# Reading a minibinder's interface with MraZ

## The starting design

The target is MraZ, a transcriptional regulator from Gammaproteobacteria, and the binder is a 92-residue miniprotein. All structures and binding effects here are computed estimates that only experiments could confirm.

Target sequence: MFRGITSTTIDAKGRISIPTKHRDEINAACGGHLVITVDIDRCLLIYPFPEWERVESELLSLPNARKQVRRWHRLYLGYAKPCEIDAQSRLLLPNELREFAALKKNVFLLGQGNKFELWDEDRWNNNTQEWLQDEADSDDGESVLDRIIL

Starting binder: MSVIERMLYAESFEELREAYKELMKDRELMDRFLRFLEENGYSSGPDDLDNPEFLFWYIDDDDEVPKARESYERNKGGKLEKVLKKFLKELQ

Predicted starting complex, target first:
């Protein structure tokens, strides 16, 4: 179960450091074998390989005749690339994925339960301001969050 | 002599690099070293040549060896020695 935010930087070759707590969990779950892809929110998604297999199977089970499903296949499956943490706990981010997410030097690695998200720091800070403003302006009725004790 | 002692008492960058390569082959010890660096505020990163953790980030990159060598020369007998002595004590 991946949790929390870690601030880190990308080196000249496109590598980031994976914190040791996450390395331990990744090794236990999948032996260091990961899949990295993109998200429509223009961040990177990083899955342990077994979890990616589940996600991939679910995506492929959707009716391909639907236009939106084909778009999800092109995005999430089309950018997917296997990767592995190295002996020094570094993960290489392919250039085209870094360009998609507009990653500069400073990034946030977010644990999101079954996966990580990787965000450009400036974009994350700007998006968070917008999300909080949207929530403050929201006038929705009952939501799923209302049932959860925070 | 343990691999960490070989790193500590290395008399050249080349000797340090060879010992580090042996450390990398020992998965359990390498994991302990990385955790030690993180827990003690020596999280390795690409940015600060005067930080001995910069040395370890680049030491195994064949095309970045000049960066690692420069960091070694700046930190030998100082911060590098302190880091390795501390880790060696924690192993015992």
């Amino acid at each position: 179960m991946f949790r929390g935010i870690t601030s880190t930087t990308i080196d000249a070759k496109g590598r980031i450091s994976i914190p040791t707590k996450h390395r331990d969990e990744i090794n236990a779950a999948c032996g260091g074998h990961l899949v990295i892809t993109v998200d429509i929110d223009r961040c990177l998604l990083i899955y342990p390989f077994p979890e990616w297999e589940r996600v991939e199977s679910e995506l492929l089970s959707l009716p391909n005749a639907r236009k939106q499903v084909r778009r999800w296949h092109r995005l999430y499956l089309g950018y997917a690339k296997p990767c592995e943490i190295d002996a020094q706990s570094r993960l290489l981010l392919p250039n085209e994925l870094r360009e998609f997410a507009a990653l500069k030097k400073n990034v946030f690695l977010l644990g999101q339960g079954n996966k990580f998200e990787l965000w450009d720091e400036d974009r994350w800070n700007n998006n968070t301001q917008e999300w909080l403003q949207d929530e403050a302006d929201s006038d929705d009725g009952e939501s799923v969050l209302d049932r959860i004790i925070l | 002599m343990s691999v960490i002692e070989r790193m500590l008492y290395a008399e050249s960058f080349e000797e340090l690099r060879e010992a580090y390569k042996e450390l990398m082959k020992d998965r359990e010890l390498m994991d302990r070293f990385l955790r030690f660096l993180e827990e003690n505020g020596y999280s390795s990163g690409p940015d600060d040549l005067d930080n001995p953790e910069f040395l370890f980030w680049y030491i195994d990159d064949d095309d970045e060896v000049p960066k690692a060598r420069e960091s070694y020369e700046r930190n030998k007998g100082g911060k590098l020695e302190k880091v390795l002595k501390k880790f060696l004590k924690e192993l015992q």

The binder's Y20 (helix 2) and L34 (helix 3) lie against the target's loop residue Q88. Also on helix 3, D31 and R35 form salt bridges with the target's R23 and D24, while E38 hydrogen-bonds to its T20. From helix 4, W57 rests on the target's D11, R15, S17 and R90. Among the binder's loops, P46 touches D11, D47 pairs with K105, D61 with R15 and R90, and D63 with K13.

Mutations always refer to the binder. Each mutant is compared with its parent, the best design so far.

## Around the target's Q88 and D11

True or false: V3L/M24L changes predicted binding to MraZ very little.

Result: False; predicted binding improves, and this mutant becomes the parent. On helix 2, M24 only grazes the target's A87 and Q88, whereas L24 packs against Q88. Position 3, on helix 1, makes no lasting contact as either residue. Leucine's fit against Q88 is the likelier cause, though the mutations are not tested separately.

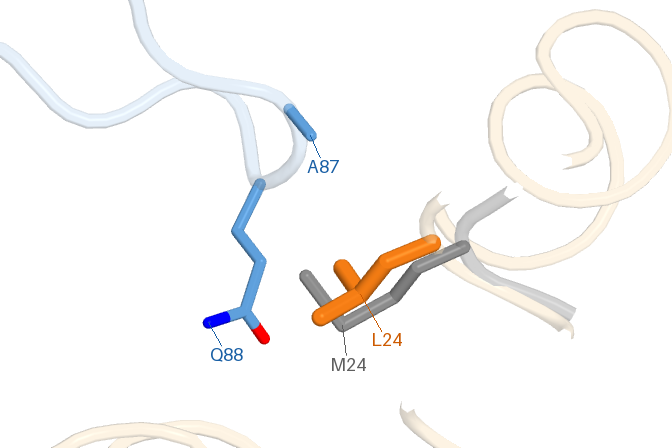
M24L beside the target's A87 and Q88, with the old side chain gray, the new one orange and target residues blue. Only one of the repeated predictions is pictured each time, with dashes for its possible hydrogen bonds; the text counts only contacts that most of the models share.

Is W57Y expected to make the binder stick better?

Result: No, predicted binding worsens, and the parent stays. Tyrosine on helix 4 keeps the hydrogen bond to the target's D11 and adds a backbone bond to Q88, but no longer rests on R15 or S17. The binder's D47 also loses a hydrogen bond to the target's T9. Tryptophan's larger ring system probably covers this surface better.

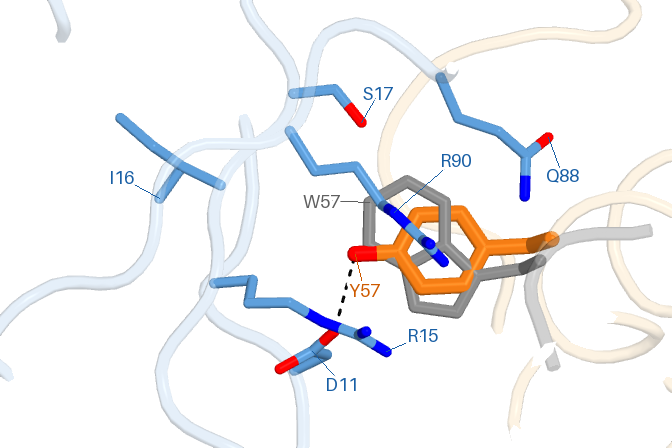
W57Y with the target's D11, R15, I16, S17, Q88 and R90.

Does E53R weaken the modelled interaction?

Result: No, the modelled interaction tightens, and E53R is carried forward. E53, on helix 4, has no stable partner, but R53 hydrogen-bonds to both the side chain and backbone of the target's Q88. Arginine's reach and hydrogen-bond donors seem well suited to this loop. The binder's F56 also gains a backbone bond to Q88, and its D61 and D63 settle against the target's K13.

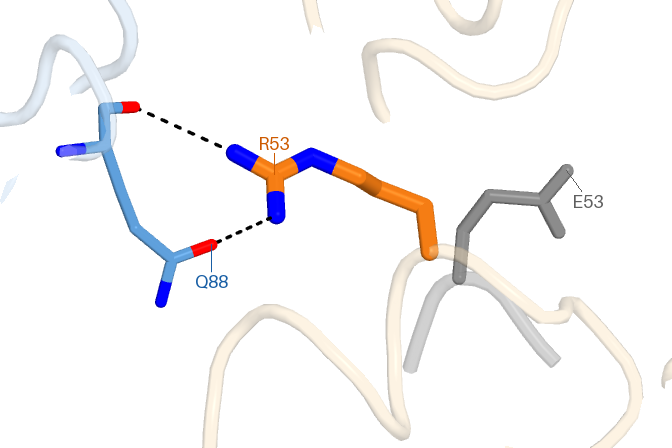
E53R with the target's Q88.

Going by predicted binding, is S44P/P46I something I'd regret ordering?

Result: No, predicted binding improves, and both mutations join the parent. They sit in the loop between helices 3 and 4. P44 brushes the target's T8 and S17, where serine made no steady contact, and I46 packs against D11 as proline did. Such small differences hardly explain the gain; moving the proline may favor a better-fitting loop shape.

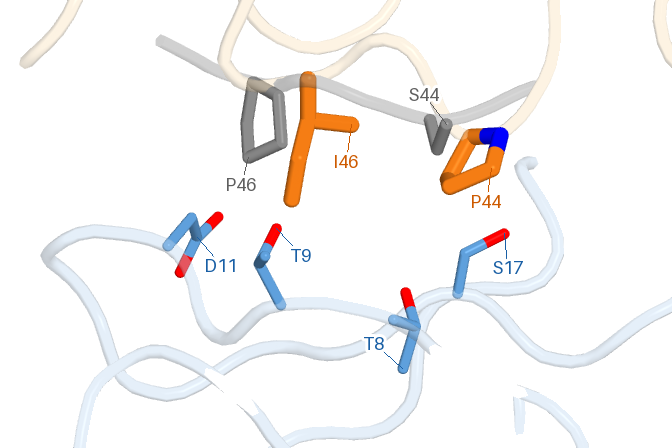
S44P/P46I with the target's T8, T9, D11 and S17.

Could W57Y weaken the predicted interaction in this updated parent?

Result: Yes, it is again predicted to weaken it, and is dropped. W57 now lies against the target's I16 as well as R15 and S17, and tyrosine gives up that whole stretch. The binder's R53 also loses its bond to the Q88 backbone, and D47 its bond to T9. The improved surroundings apparently cannot compensate for the smaller ring.

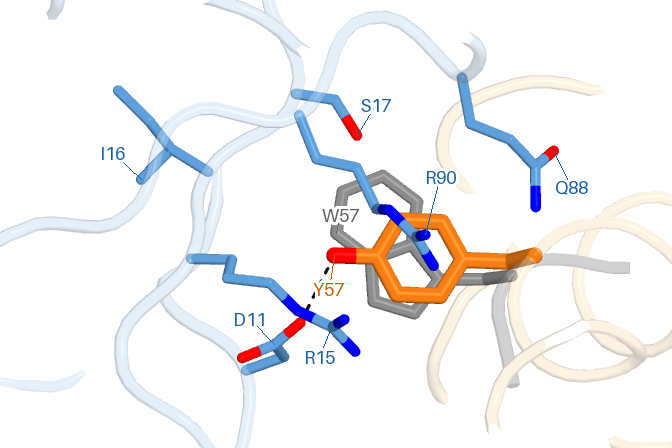
W57Y in the updated parent, with the target's D11, R15, I16, S17, Q88 and R90.

Is predicted binding preserved in the K21R/W57Y mutant?

Result: No, predicted binding is reduced, so the parent stands. Position 21, on helix 2, stays clear of the target as lysine or arginine. Y57 again loses the target's R15, I16 and S17, and the binder's R53 stops hydrogen-bonding to Q88 altogether. Since W57Y is unfavorable alone, it probably accounts for the decline.

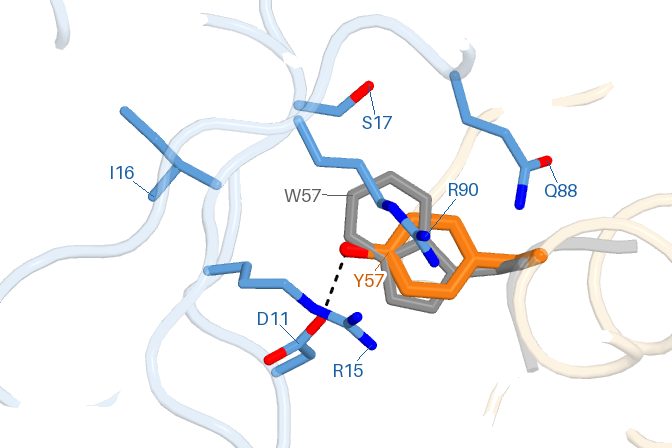
W57Y in the K21R/W57Y mutant, with the target's D11, R15, I16, S17, Q88 and R90.

## The face toward Q88 and the T20 helix

True or false: D26N has very little effect on predicted binding.

Result: True; predicted binding is about the same, and the parent is kept. Neither residue engages the target from this loop between helices 2 and 3, so the lost charge seems to matter little.

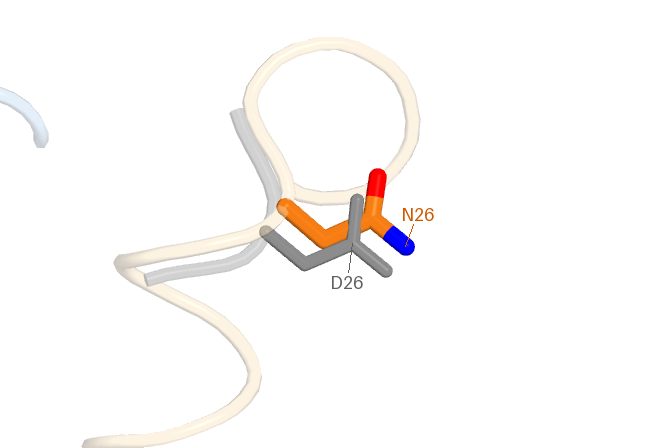
D26N, with no target residue close enough to be drawn.

In your view, would Y20E give a better predicted grip on MraZ?

Result: No, predicted binding becomes far worse, and Y20 stays. This helix 2 tyrosine both packs against and hydrogen-bonds to the target's Q88; glutamate does neither. The binder's R53 and F56 lose their bonds to Q88 too, suggesting that the ring holds the glutamine in place for its other partners.

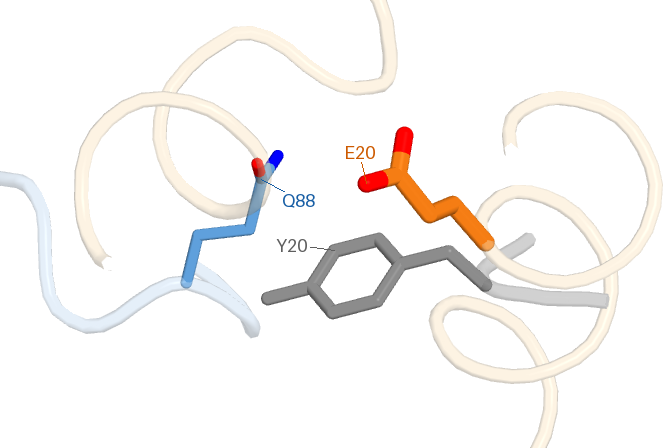
Y20E with the target's Q88.

Does R35Y/E38D loosen the modelled interaction?

Result: Yes, the modelled interaction weakens, and neither helix 3 mutation is kept. Uncharged Y35 loses arginine's salt bridge to the target's D24 and only skims T20. The shorter D38 keeps glutamate's hydrogen bonds to T20 but stops packing against it. Either loss could contribute.

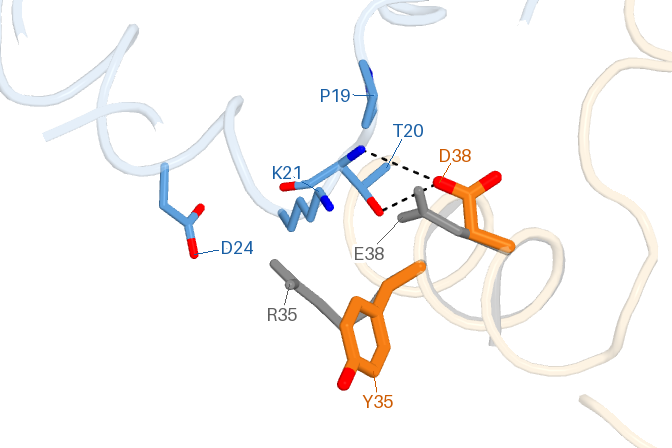
R35Y/E38D with the target's P19, T20, K21 and D24.

Would the binding predictions make me regret ordering R27S/R53T?

Result: Probably; predicted binding gets much worse, so the parent remains. On helix 3, S27 gives up only a faint touch on the target's N27. Threonine at 53, however, appears too short to reach Q88, and arginine's hydrogen bonds vanish. The binder's I46, D47 and W57 also lose contacts. The earlier gain from E53R points to R53T as the main cause, without proving it.

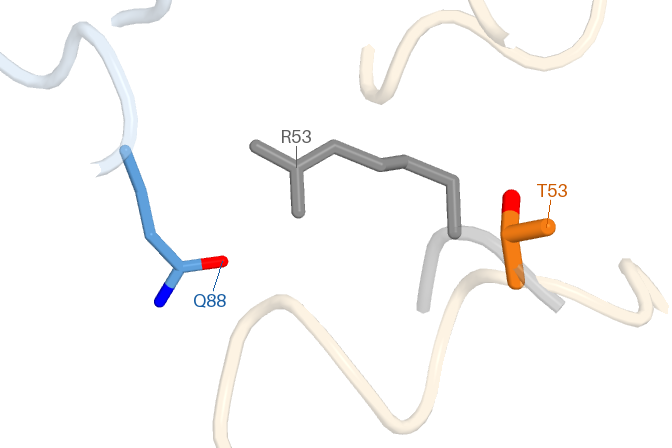
R53T with the target's Q88.

## The face toward T9 to R15, and helix 3

Could Y58H weaken the computed interaction?

Result: Unlikely; it is predicted to stay similar, and the parent is unchanged. Y58, on helix 4, leans on the target's D11, while histidine just grazes R15. The binder's I46 comes away from D11 as well, so this peripheral packing seems to contribute little.

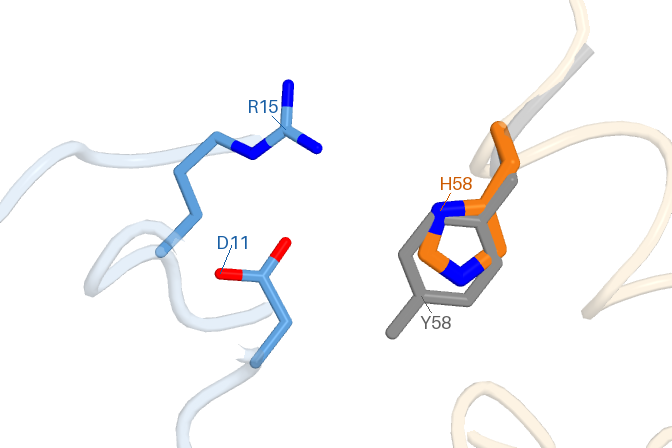
Y58H with the target's D11 and R15.

Is binding expected to be preserved with L34E/D47Y?

Result: No, predicted binding is greatly reduced, and both are discarded. On helix 3, E34 trades leucine's packing on the target's Q88 for glancing contact with it and R23. In the loop, Y47 rests on A12 but forfeits aspartate's hydrogen bond to T9 and salt bridge to K105. The binder's R35 also loses its pairing with D24, and E38 part of its hold on T20. The blame cannot be divided between the mutations.

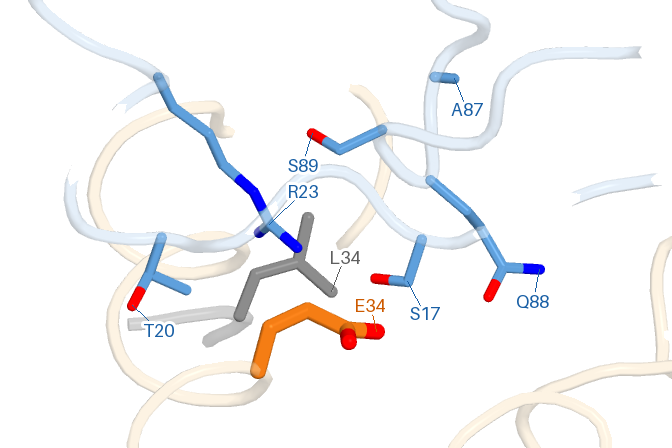
L34E with the target's S17, T20, R23, A87, Q88 and S89.

True or false: F56L/W57Y leaves predicted binding almost unchanged.

Result: False; predicted binding deteriorates, and the parent is retained. Position 56, on helix 4, bonds to the target's Q88 through its backbone, which leucine does equally. Y57 once more lacks tryptophan's contact with R15, I16 and S17, the probable source of the loss.

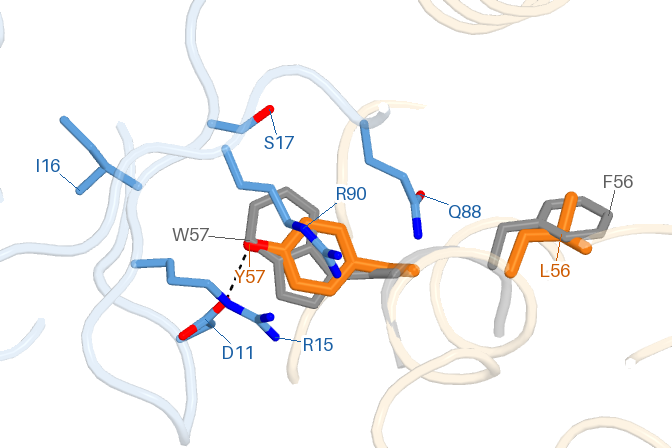
F56L/W57Y with the target's D11, R15, I16, S17, Q88 and R90.

Would you expect W57K/E64R to make the binder hold on better?

Result: No, predicted binding is far worse, and the mutant is set aside. No reliable bound arrangement emerges, so its contacts are unknown. In the parent, loop residue E64 only brushes the target's A12, while W57 spans a broad patch. Putting a flexible positive side chain in place of that ring, beside the target's R15 and R90, is the likelier problem.

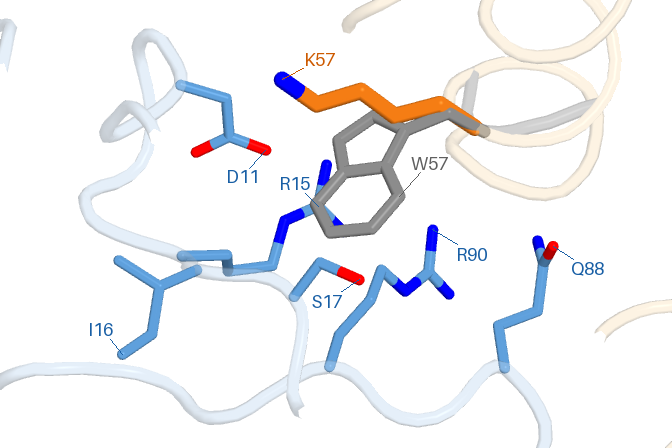
W57K, with the mutant laid onto the parent's pose, beside the target's D11, R15, I16, S17, Q88 and R90.

Does D63E weaken the predicted interaction?

Result: No, the predicted interaction is essentially unaffected, and D63 stays. From the loop after helix 4, either acid packs against the target's K13 and forms a salt bridge with it. The flexible lysine probably accommodates both lengths.

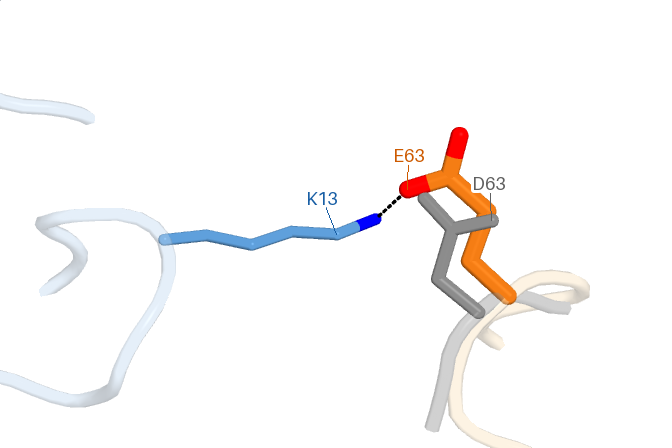
D63E with the target's K13.

## Positions near the target's A87, Q88 and D11

Is M30I an order I'd regret, judging by predicted binding?

Result: Not really; predicted binding hardly moves, and the parent carries on. M30, on helix 3, packs against the target's Q88, whereas isoleucine only skims A87. Methionine's contact appears dispensable, perhaps because other binder residues already surround Q88.

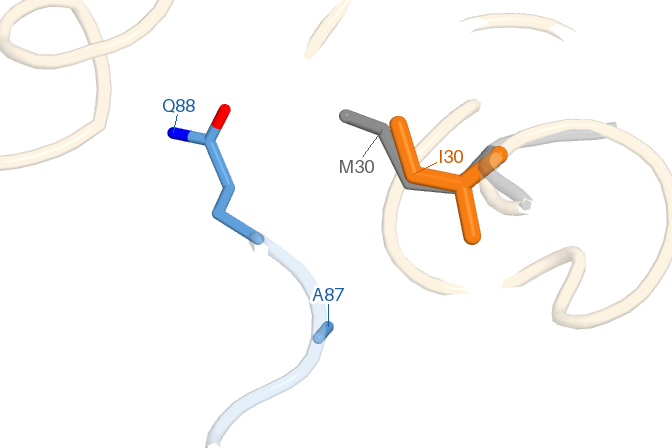
M30I with the target's A87 and Q88.

Could M30N/P44L weaken the modelled interaction?

Result: Yes, it is predicted to weaken, and neither mutation is adopted. N30 exchanges packing on the target's Q88 for a hydrogen bond to the A87 backbone. Loop residue L44 grazes S7 instead of T8 and S17, and the binder's I46 leaves D11. Similar packing losses were tolerated earlier, so the cause may be a polar residue at 30 or a less rigid loop.

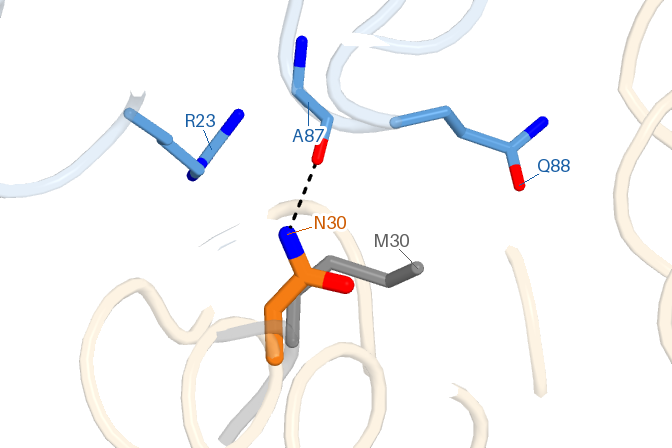
M30N with the target's R23, A87 and Q88.

Does R53N/Y58E preserve predicted binding?

Result: No, predicted binding falls, and the parent holds. On helix 4, N53, like threonine, seems unable to reach the target's Q88. E58 gains a salt bridge to R15 but, in place of tyrosine's packing, brings a negative charge close to D11. The binder's D47 also loses its bonds to T9 and K105. Both mutations plausibly contribute.

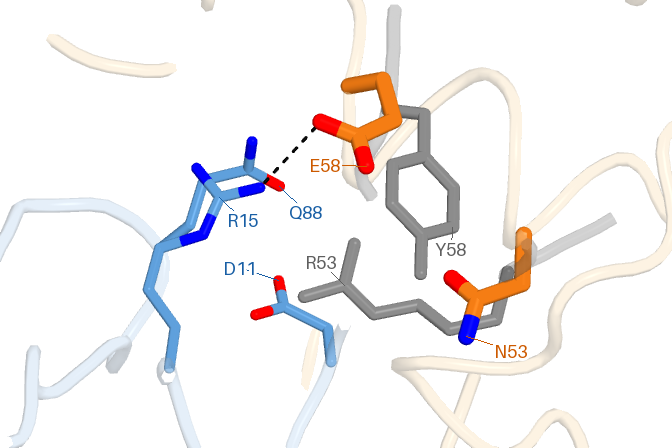
R53N/Y58E with the target's D11, R15 and Q88.

## What MraZ wants from a binder

The best design carries V3L/M24L/S44P/P46I/E53R. It is predicted to bind far better than the starting design, and its interface is modelled with confidence.

Final binder: MSLIERMLYAESFEELREAYKELLKDRELMDRFLRFLEENGYSPGIDDLDNPRFLFWYIDDDDEVPKARESYERNKGGKLEKVLKKFLKELQ

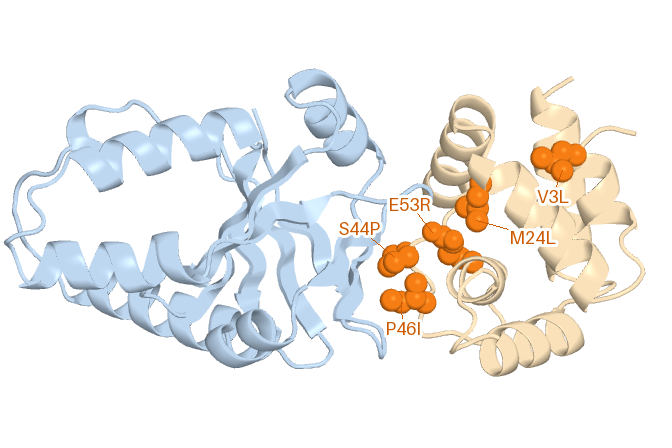
The whole final complex, with the target pale blue, the binder pale orange and side chains that differ from the start as orange spheres.

The predictions favor enclosing the target's Q88. The clearest preferences are tyrosine at binder position 20, which packs and hydrogen-bonds, and arginine at 53, a long hydrogen-bond donor. Hydrophobic L24 and L34 complete the enclosure. The other anchor is tryptophan at 57, broad enough to cover the target's R15, I16 and S17 while bonding to D11.

Around these anchors, the models favor matched charges: the binder's R35 against the target's D24, D47 against K105, and an acid of either length at 63 against K13. E38 against the target's T20 and the P44/I46 loop also belong to the preferred design, although positions 24, 34, 35, 38, 44, 46 and 47 are only tested in pairs. D26N, M30I and Y58H are tolerated without predicted gain.

The predictions argue against a smaller ring at 57 or glutamate at 20. Less directly, they discourage lysine at 57, short side chains at 53, and acids at 34 or at 58, beside the target's D11.